Target, an EsaC protein analog (Listeria type 3) from Bacillota: MSKLLPIGSVVQLKNGQVKIMIINRYPLYDNKGEIGYLDYSGCVYPFGMTDNQACFFNNEDIEKVWFEGYIDESEEEMQVTIEDELSQIPYPKYSLADL

Starting antibody Fv: VH: QVQLVQSGAEVKKPGSSVKVSCKASGGSVSRLVLSWVRQAPGQGLEWMGWILGRSLKTNYAQKFQGRVIITADESSNTAYMELNSLKSEDTAVYYCAKRQPRLELEDGLKLVNDGLIWGQGTMVTVSS VL: DIVLTQTPLSLPVSLGDQASISCRSSQSALQANGYTYFHWYLQKPGQSPKLLIYKVSNLESGVPDRFSGSGSGTDFTLKISRVEAEDLGVYFCSQDTPPFPSTFGAGTKLELK

Computed backbone of the complex, before any changes:
Amino acid sequence: MSKLLPIGSVVQLKNGQVKIMIINRYPLYDNKGEIGYLDYSGCVYPFGMTDNQACFFNNEDIEKVWFEGYIDESEEEMQVTIEDELSQIPYPKYSLADL
Amino acid sequence: QVQLVQSGAEVKKPGSSVKVSCKASGGSVSRLVLSWVRQAPGQGLEWMGWILGRSLKTNYAQKFQGRVIITADESSNTAYMELNSLKSEDTAVYYCAKRQPRLELEDGLKLVNDGLIWGQGTMVTVSS
Amino acid sequence: DIVLTQTPLSLPVSLGDQASISCRSSQSALQANGYTYFHWYLQKPGQSPKLLIYKVSNLESGVPDRFSGSGSGTDFTLKISRVEAEDLGVYFCSQDTPPFPSTFGAGTKLELK
Repeated sequence: MSKLLPIGSVVQLKNGQVKIMIINRYPLYDNKGEIGYLDYSGCVYPFGMTDNQACFFNNEDIEKVWFEGYIDESEEEMQVTIEDELSQIPYPKYSLADL
Repeated sequence: QVQLVQSGAEVKKPGSSVKVSCKASGGSVSRLVLSWVRQAPGQGLEWMGWILGRSLKTNYAQKFQGRVIITADESSNTAYMELNSLKSEDTAVYYCAKRQPRLELEDGLKLVNDGLIWGQGTMVTVSS
Repeated sequence: DIVLTQTPLSLPVSLGDQASISCRSSQSALQANGYTYFHWYLQKPGQSPKLLIYKVSNLESGVPDRFSGSGSGTDFTLKISRVEAEDLGVYFCSQDTPPFPSTFGAGTKLELK
């Protein structure tokens, strides 16, 4: 899974009913004191971030991409840098099953 | 760790073109963001444009739009800057320089730049 | 457009003096500091610029600790506690705010009196 969706993408998760807008990539998640990361966090579309609640998920959890967010030169640089440094992230990758 | 080595000095006549090379070692040019910056004698640094090595997309300063062509070739691991319709005021040292991007993780992913790494420069003299 | 203003443009010193160079960014009122990175470069005579200090205060590998950087917001300072002969040259400040290209100050020439 080398391609990461840009922020602002709107997706629907497997077995989910709501649309989620991606707001972060590789967010840290504190699982009972053990810090790991996932591919994304997002908020419910079209509400936005309410009640400080974010949805965490990975590429494999996505059923459908409704809209792919804006991509410019800064996003392209970020994608290359992610590919170069992903293996050096000092945290475990979580799946939804781990949560 | 990535080093940038540029082609040698050139003497050119007004109206001609120059193509300066910038060879990367210690990393692939296809994974770099390379800028071209020039410095006229006794003057400051003037940004000309940049290239994303992966997509070959370029962005040029308005002053040079239409005269500058920046390219990169993965097979030779070399980037190039071509400046056309040379004038005497184009006499300068021409540098290639790369960003040093890094990732930081917090509540999300953040791109950090640790400054530029510069090539040694290429003197281009435009004279009759 | 972001403008970086360096002062002074010329700084005559004797060896062993303290030296201080200022850089001010035009983005004073709205600068979101988490996204803009300020660097300092030294260009010795006949050489390319070399990274000296990155992200305000971090010394590049091999840079002596007589150099220091500080600042926040729009005002940034480079200091040399005791100038040595190898410190002579032109100092440039720089900032970048991805995806925008780097901008540079006009330079400060550190030279012997």

The site was a largely helical, acidic stretch of the target from Ile71 to Ile89, together with Arg25, Tyr26 and Leu28. The antibody met it mainly through its heavy-chain loops, with basic side chains facing the carboxylates and CDR-H3 leucines covering the less polar surface. Residues are numbered sequentially along each chain. Nothing was measured in the laboratory: structures and outcomes alike were computed. Each trial was built on, and compared with, the best design so far, called the template.

The first trial changed heavy-chain serine 55 to glycine, leucine 105 to valine, leucine 109 to tyrosine and leucine 111 to alanine, and was predicted to weaken binding greatly. Ser55 had hydrogen-bonded to the target's Glu76, while the leucines had covered target residues including Met78, Ile82 and Ile89. The variant could not be placed reliably, and no single mutation could be blamed.

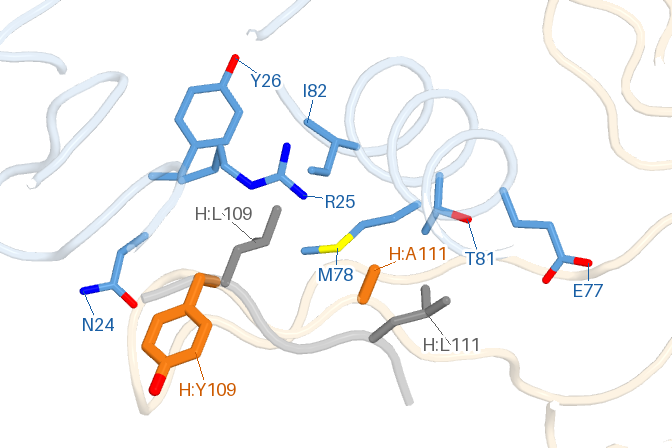
Heavy-chain leucine 109 to tyrosine and leucine 111 to alanine near the target's Arg25, Met78 and Ile82, with old side chains gray, new ones orange and target residues blue. In every panel, a dashed line is a polar contact in that particular model; only those that persist from model to model count as bonds in the text.

Heavy-chain arginine 99 to lysine ranked worse. Arg99 had formed a salt bridge with the target's Glu77, and without it the binding geometry became uncertain. Lysine keeps the charge, so arginine's reach and broad hydrogen-bonding group probably mattered too.

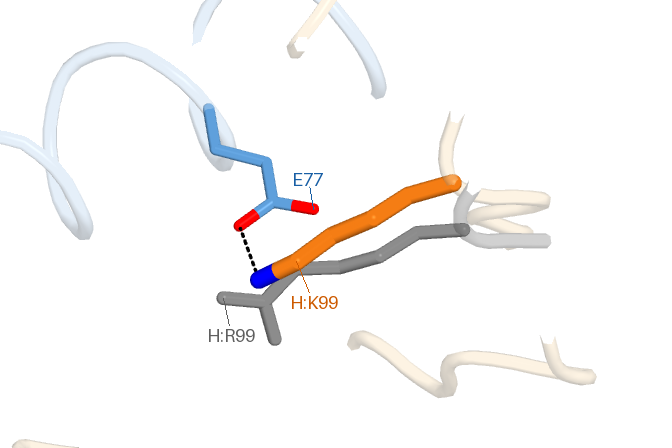
Heavy-chain arginine 99 to lysine, with the target's Glu77.

Heavy-chain aspartate 107 to glutamate was predicted to be harmless, though it brought no gain. Aspartate had only grazed the target's Asn24, and glutamate found no lasting partner, suggesting a peripheral position.

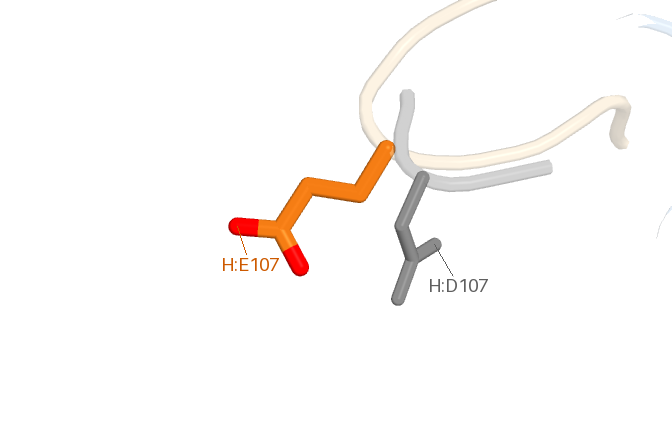
Heavy-chain aspartate 107 to glutamate.

Changing heavy-chain arginine 99 to histidine was predicted to be very damaging. No dependable complex emerged. Shorter than lysine and mostly uncharged at neutral pH, histidine was presumably an even poorer partner for the target's Glu77.

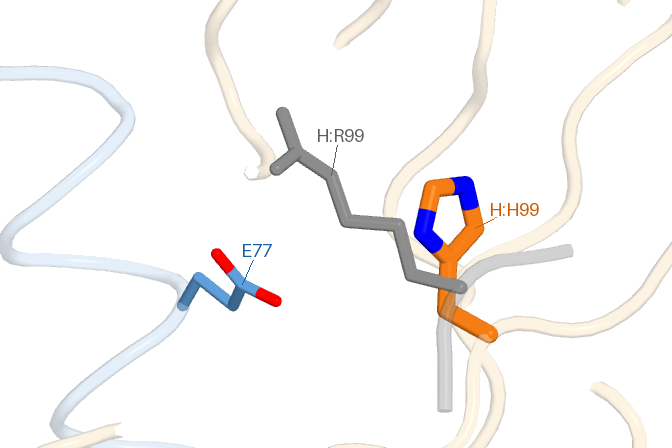
Heavy-chain arginine 99 to histidine, with the target's Glu77.

Heavy-chain glycine 108 to lysine ranked about level with the template. Glycine had brushed the target's Arg25, and lysine made no persistent contact. Extra positive charge apparently offered little without an acidic partner.

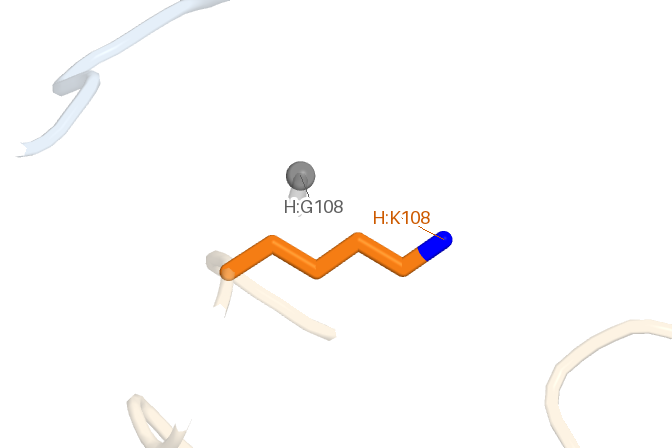
Heavy-chain glycine 108 to lysine, with the old binder laid onto the new pose.

For heavy-chain valine 33 to glutamate, the predicted effect was strongly negative. Valine had rested against the target's Glu77, and the variant had no well-defined binding mode. A carboxylate here would probably repel Glu77 and disturb its pairing with heavy-chain Arg99.

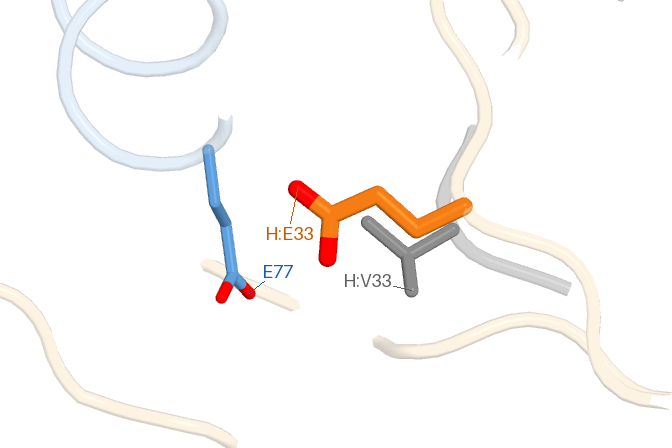
Heavy-chain valine 33 to glutamate, with the target's Glu77.

Heavy-chain leucine 103 to aspartate ranked far worse. Leucine had lain against the target's Thr81, Ile82 and Glu85, with its backbone hydrogen-bonded to Glu85. The variant could not be positioned with confidence, plausibly because aspartate removed nonpolar surface and set one acid beside another.

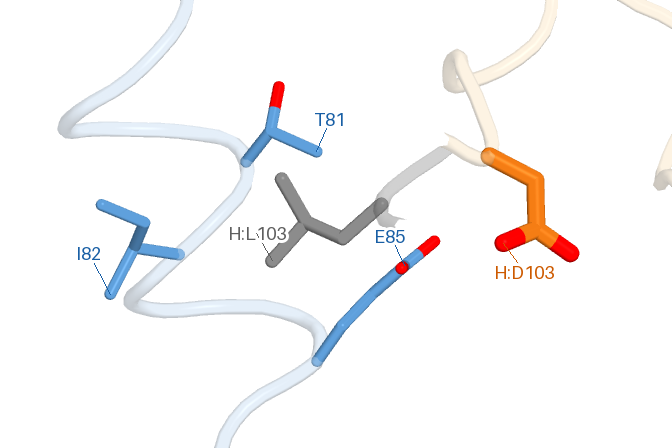
Heavy-chain leucine 103 to aspartate, laid onto the earlier pose, with the target's Thr81, Ile82 and Glu85.

The next trial combined heavy-chain glycine 53 to proline, glutamine 100 to arginine and aspartate 107 to glutamate with light-chain asparagine 33 to aspartate. It was predicted to strengthen binding and became the template. Of the new residues, only Pro53 touched the target consistently, at Val80. Heavy-chain Arg99 gained packing against the target's Glu77, while heavy-chain Lys57 lost its salt bridge to Glu76. Proline may have stiffened its loop, but only Glu107 had been tried alone, without effect, so the credit stayed with the group.

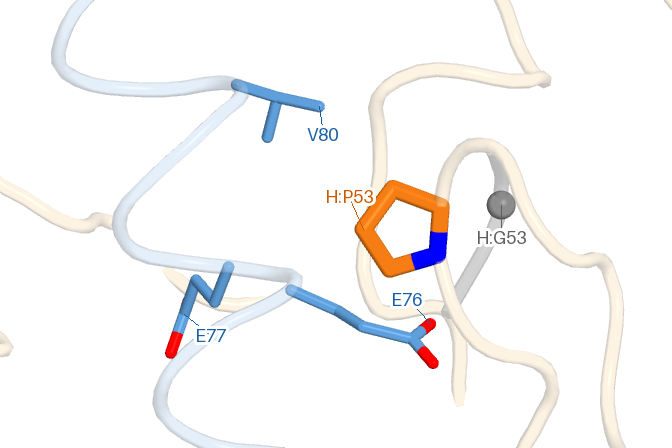
Heavy-chain glycine 53 to proline, with the target's Glu76, Glu77 and Val80.

Heavy-chain arginine 31 to lysine, valine 33 to histidine and arginine 99 to threonine, together with light-chain proline 99 to aspartate, were predicted to be very harmful. The set removed the arginines that had paired with the target's Glu77, Glu83 and Asp84, and no credible complex remained. Losing Arg99 might have sufficed, given the earlier trials.

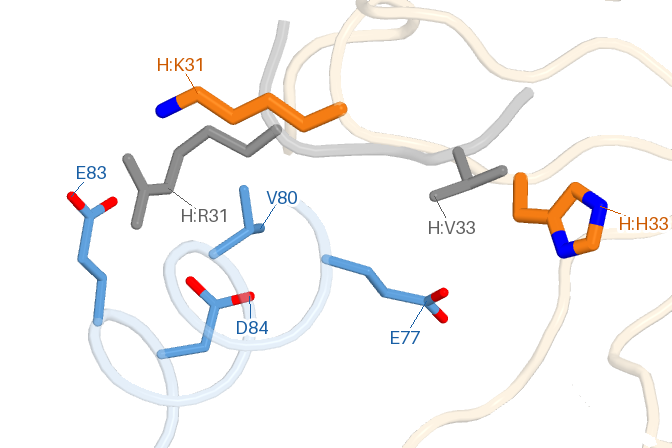
Heavy-chain arginine 31 to lysine and valine 33 to histidine, with the target's Glu77, Val80, Glu83 and Asp84.

Heavy-chain leucine 56 to glycine was predicted to weaken binding sharply. Neither residue engaged the target, but other contacts shifted. Heavy-chain Leu52 left the target's Glu73, Pro53 left Val80, and Arg31 lost its hydrogen bond to the Val80 backbone. New contacts by heavy-chain Lys57 and Leu109 did not compensate. Leu56 may have supported CDR-H2, which glycine would loosen.

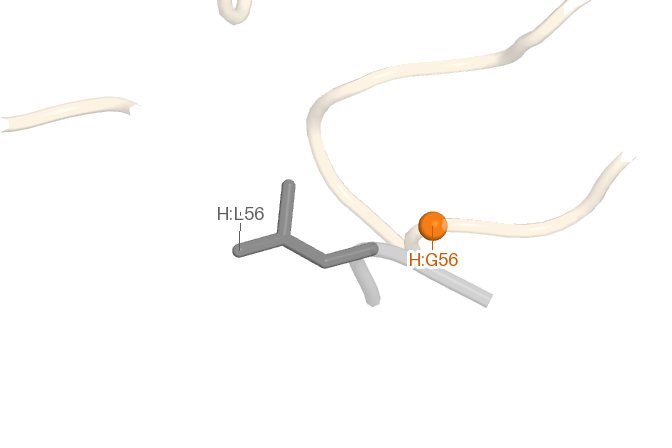
Heavy-chain leucine 56 to glycine.

Another trial changed heavy-chain tryptophan 50 to histidine, serine 55 to alanine, arginine 102 to tyrosine and leucine 103 to phenylalanine. It ranked far worse, with no trustworthy placement. Trp50 and Arg102 had made only glancing contacts, so removing Ser55's hydroxyl from the target's Glu76 or crowding the Leu103 site seemed likelier causes.

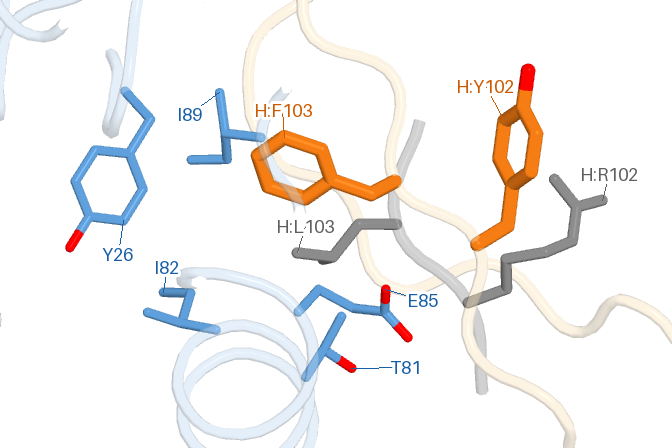
Heavy-chain leucine 103 to phenylalanine and arginine 102 to tyrosine, with the target's Thr81, Ile82 and Glu85.

Heavy-chain arginine 31 to phenylalanine, proline 101 to aspartate, leucine 103 to asparagine and leucine 105 to tryptophan had a large negative predicted effect. Phenylalanine could not replace the salt bridges to the target's Glu83 and Asp84, and polar groups displaced nonpolar ones beside its Glu77 and Thr81. The complex was too uncertain to separate these possibilities.

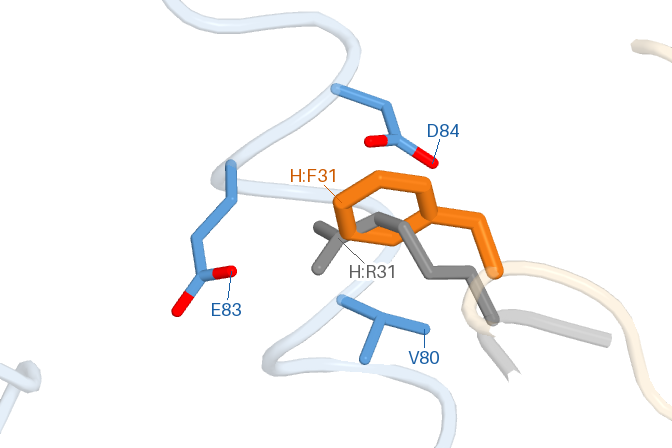
Heavy-chain arginine 31 to phenylalanine, laid onto the earlier pose, with the target's Val80, Glu83 and Asp84.

Heavy-chain lysine 57 to tyrosine, proline 101 to leucine and leucine 111 to serine, with light-chain phenylalanine 100 to glutamine, were predicted to be tolerated, leaving the template in place. Tyr57 spread across the target's Asp72, Glu73 and Glu76, Leu101 kept proline's partners, and Ser111 gave up Glu77 but hydrogen-bonded to Thr81. Heavy-chain Arg31 lost its hold on the target's Val80 and Glu83. Gains and losses may have cancelled.

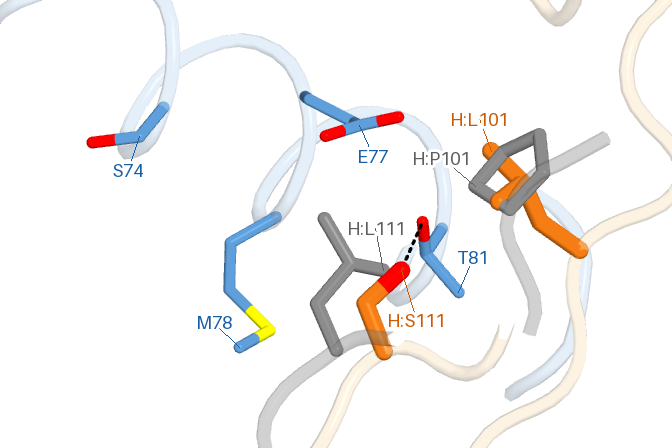
Heavy-chain leucine 111 to serine and proline 101 to leucine, with the target's Glu77, Met78 and Thr81.

Heavy-chain valine 33 to lysine, leucine 52 to arginine and leucine 109 to phenylalanine, with light-chain proline 98 to tyrosine, ranked worse. Lys33 formed a salt bridge to the target's Glu73, and Arg52 to Glu73 and Glu77. However, Phe109 abandoned leucine's place against the target's Arg25, Met78 and Ile82 for Tyr26 and Ile89. The added charge pairs apparently did not offset the altered packing.

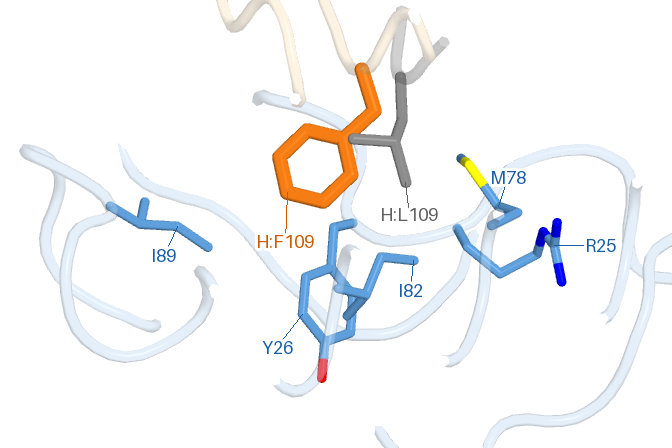
Heavy-chain leucine 109 to phenylalanine, with the target's Arg25, Tyr26, Met78, Ile82 and Ile89.

Light-chain proline 101 to glutamate was predicted to be advantageous and was carried into the template. Neither residue made a sustained target contact, so the benefit was probably indirect, perhaps through a reshaped CDR-L3. Neighboring light-chain Phe100 now met the target's Glu77, and heavy-chain Lys57 regained its salt bridge to Glu76. Heavy-chain Pro53 and Arg99 lost packing against the target's Val80 and Glu77, respectively.

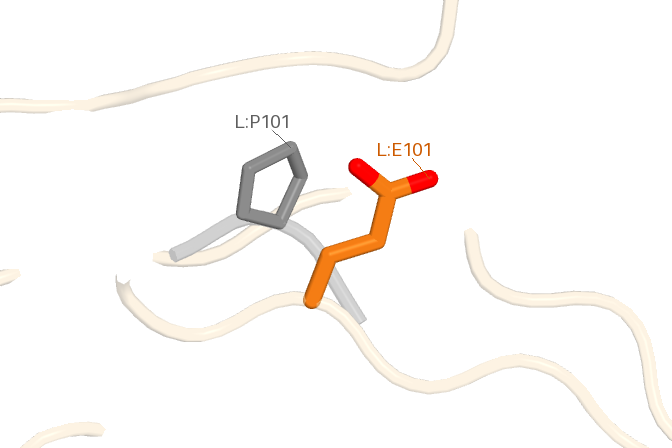
Light-chain proline 101 to glutamate.

Heavy-chain lysine 57 to phenylalanine was predicted to weaken binding. The ring lay against the target's Asp72 and Glu73, but the salt bridge to Glu76 disappeared, as did heavy-chain Ser55's hydrogen bond, although heavy-chain Arg54 picked up Glu76. A polar tip may suit this acidic patch, which would fit the earlier tolerance of tyrosine within a group.

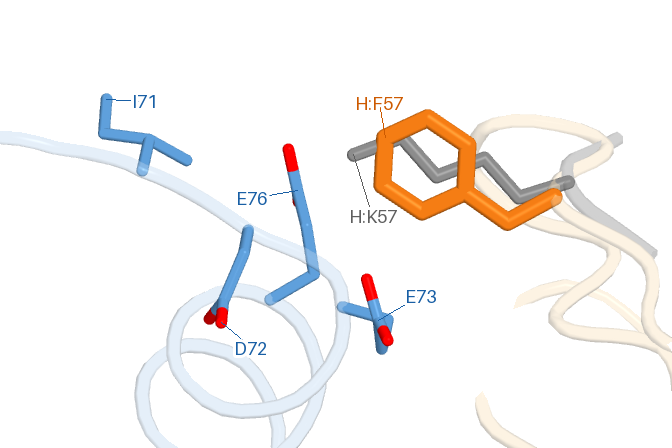
Heavy-chain lysine 57 to phenylalanine, with the target's Asp72, Glu73 and Glu76.

Heavy-chain leucine 103 to aspartate, tried on the current template, again ranked far worse. Leucine had still covered the target's Thr81, Ile82 and Glu85, and the variant again lacked a reliable placement. The same chemical mismatch seemed to persist.

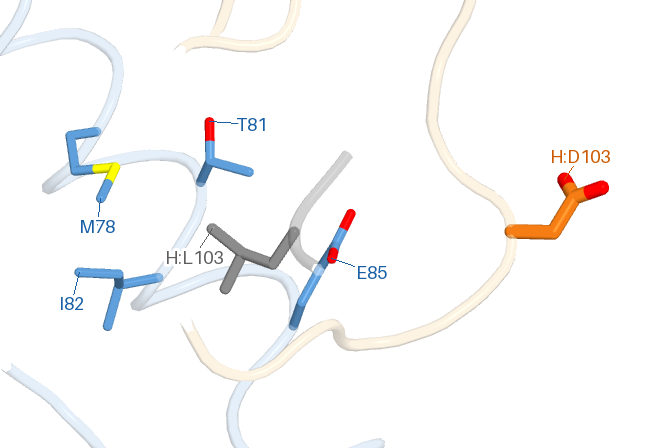
Heavy-chain leucine 103 to aspartate, laid onto the earlier pose, with the target's Met78, Thr81, Ile82 and Glu85.

Heavy-chain lysine 110 to tyrosine was predicted to be harmful. Lysine had only skimmed the target's Met78, tyrosine made no stable contact, and heavy-chain Leu105 gained one with the target's Tyr91. These contacts did not explain the decline.

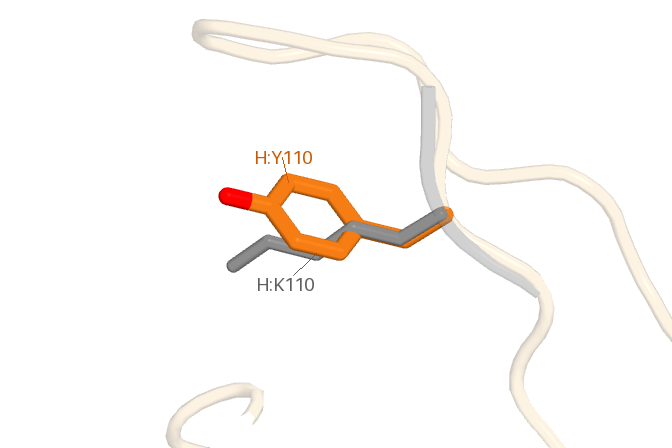
Heavy-chain lysine 110 to tyrosine.

The best design overall carried heavy-chain Pro53, Arg100 and Glu107 and light-chain Asp33 and Glu101. It ranked far better than the start, and its predicted interface was moderately confident.

Final sequences: VH: QVQLVQSGAEVKKPGSSVKVSCKASGGSVSRLVLSWVRQAPGQGLEWMGWILPRSLKTNYAQKFQGRVIITADESSNTAYMELNSLKSEDTAVYYCAKRRPRLELEEGLKLVNDGLIWGQGTMVTVSS VL: DIVLTQTPLSLPVSLGDQASISCRSSQSALQADGYTYFHWYLQKPGQSPKLLIYKVSNLESGVPDRFSGSGSGTDFTLKISRVEAEDLGVYFCSQDTPPFESTFGAGTKLELK

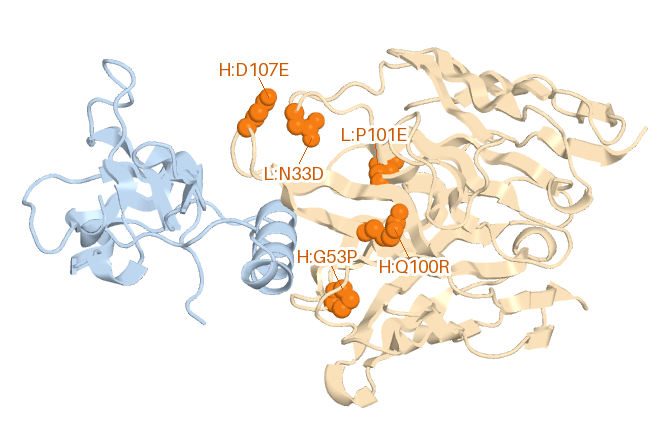
The final complex, with the target pale blue, the binder pale orange and side chains that differ from the start as orange spheres.

Against this target, the predictions favored polar and basic partners for the helix's acids, flanked by aliphatic packing. The clearest preferences were heavy-chain arginine 99 for the target's Glu77, leucine 103 against Thr81, Ile82 and Glu85, and lysine rather than phenylalanine at 57 beside Glu76. Heavy-chain Arg31 at the target's Glu83 and Asp84, Ser55 at Glu76, Leu105 at Ile89 and Leu109 at Met78 and Ile82 also carried the modelled interface, although they were changed only in groups. Heavy-chain 107 and 108 tolerated the substitutions tried.

The predictions disfavored acids at heavy-chain 33 and 103, shorter substitutes for Arg99, glycine at 56 and tyrosine at 110. Extra salt bridges did not guarantee improvement. The favored designs kept the main contact residues and altered positions around them, where changes probably acted through loop shape.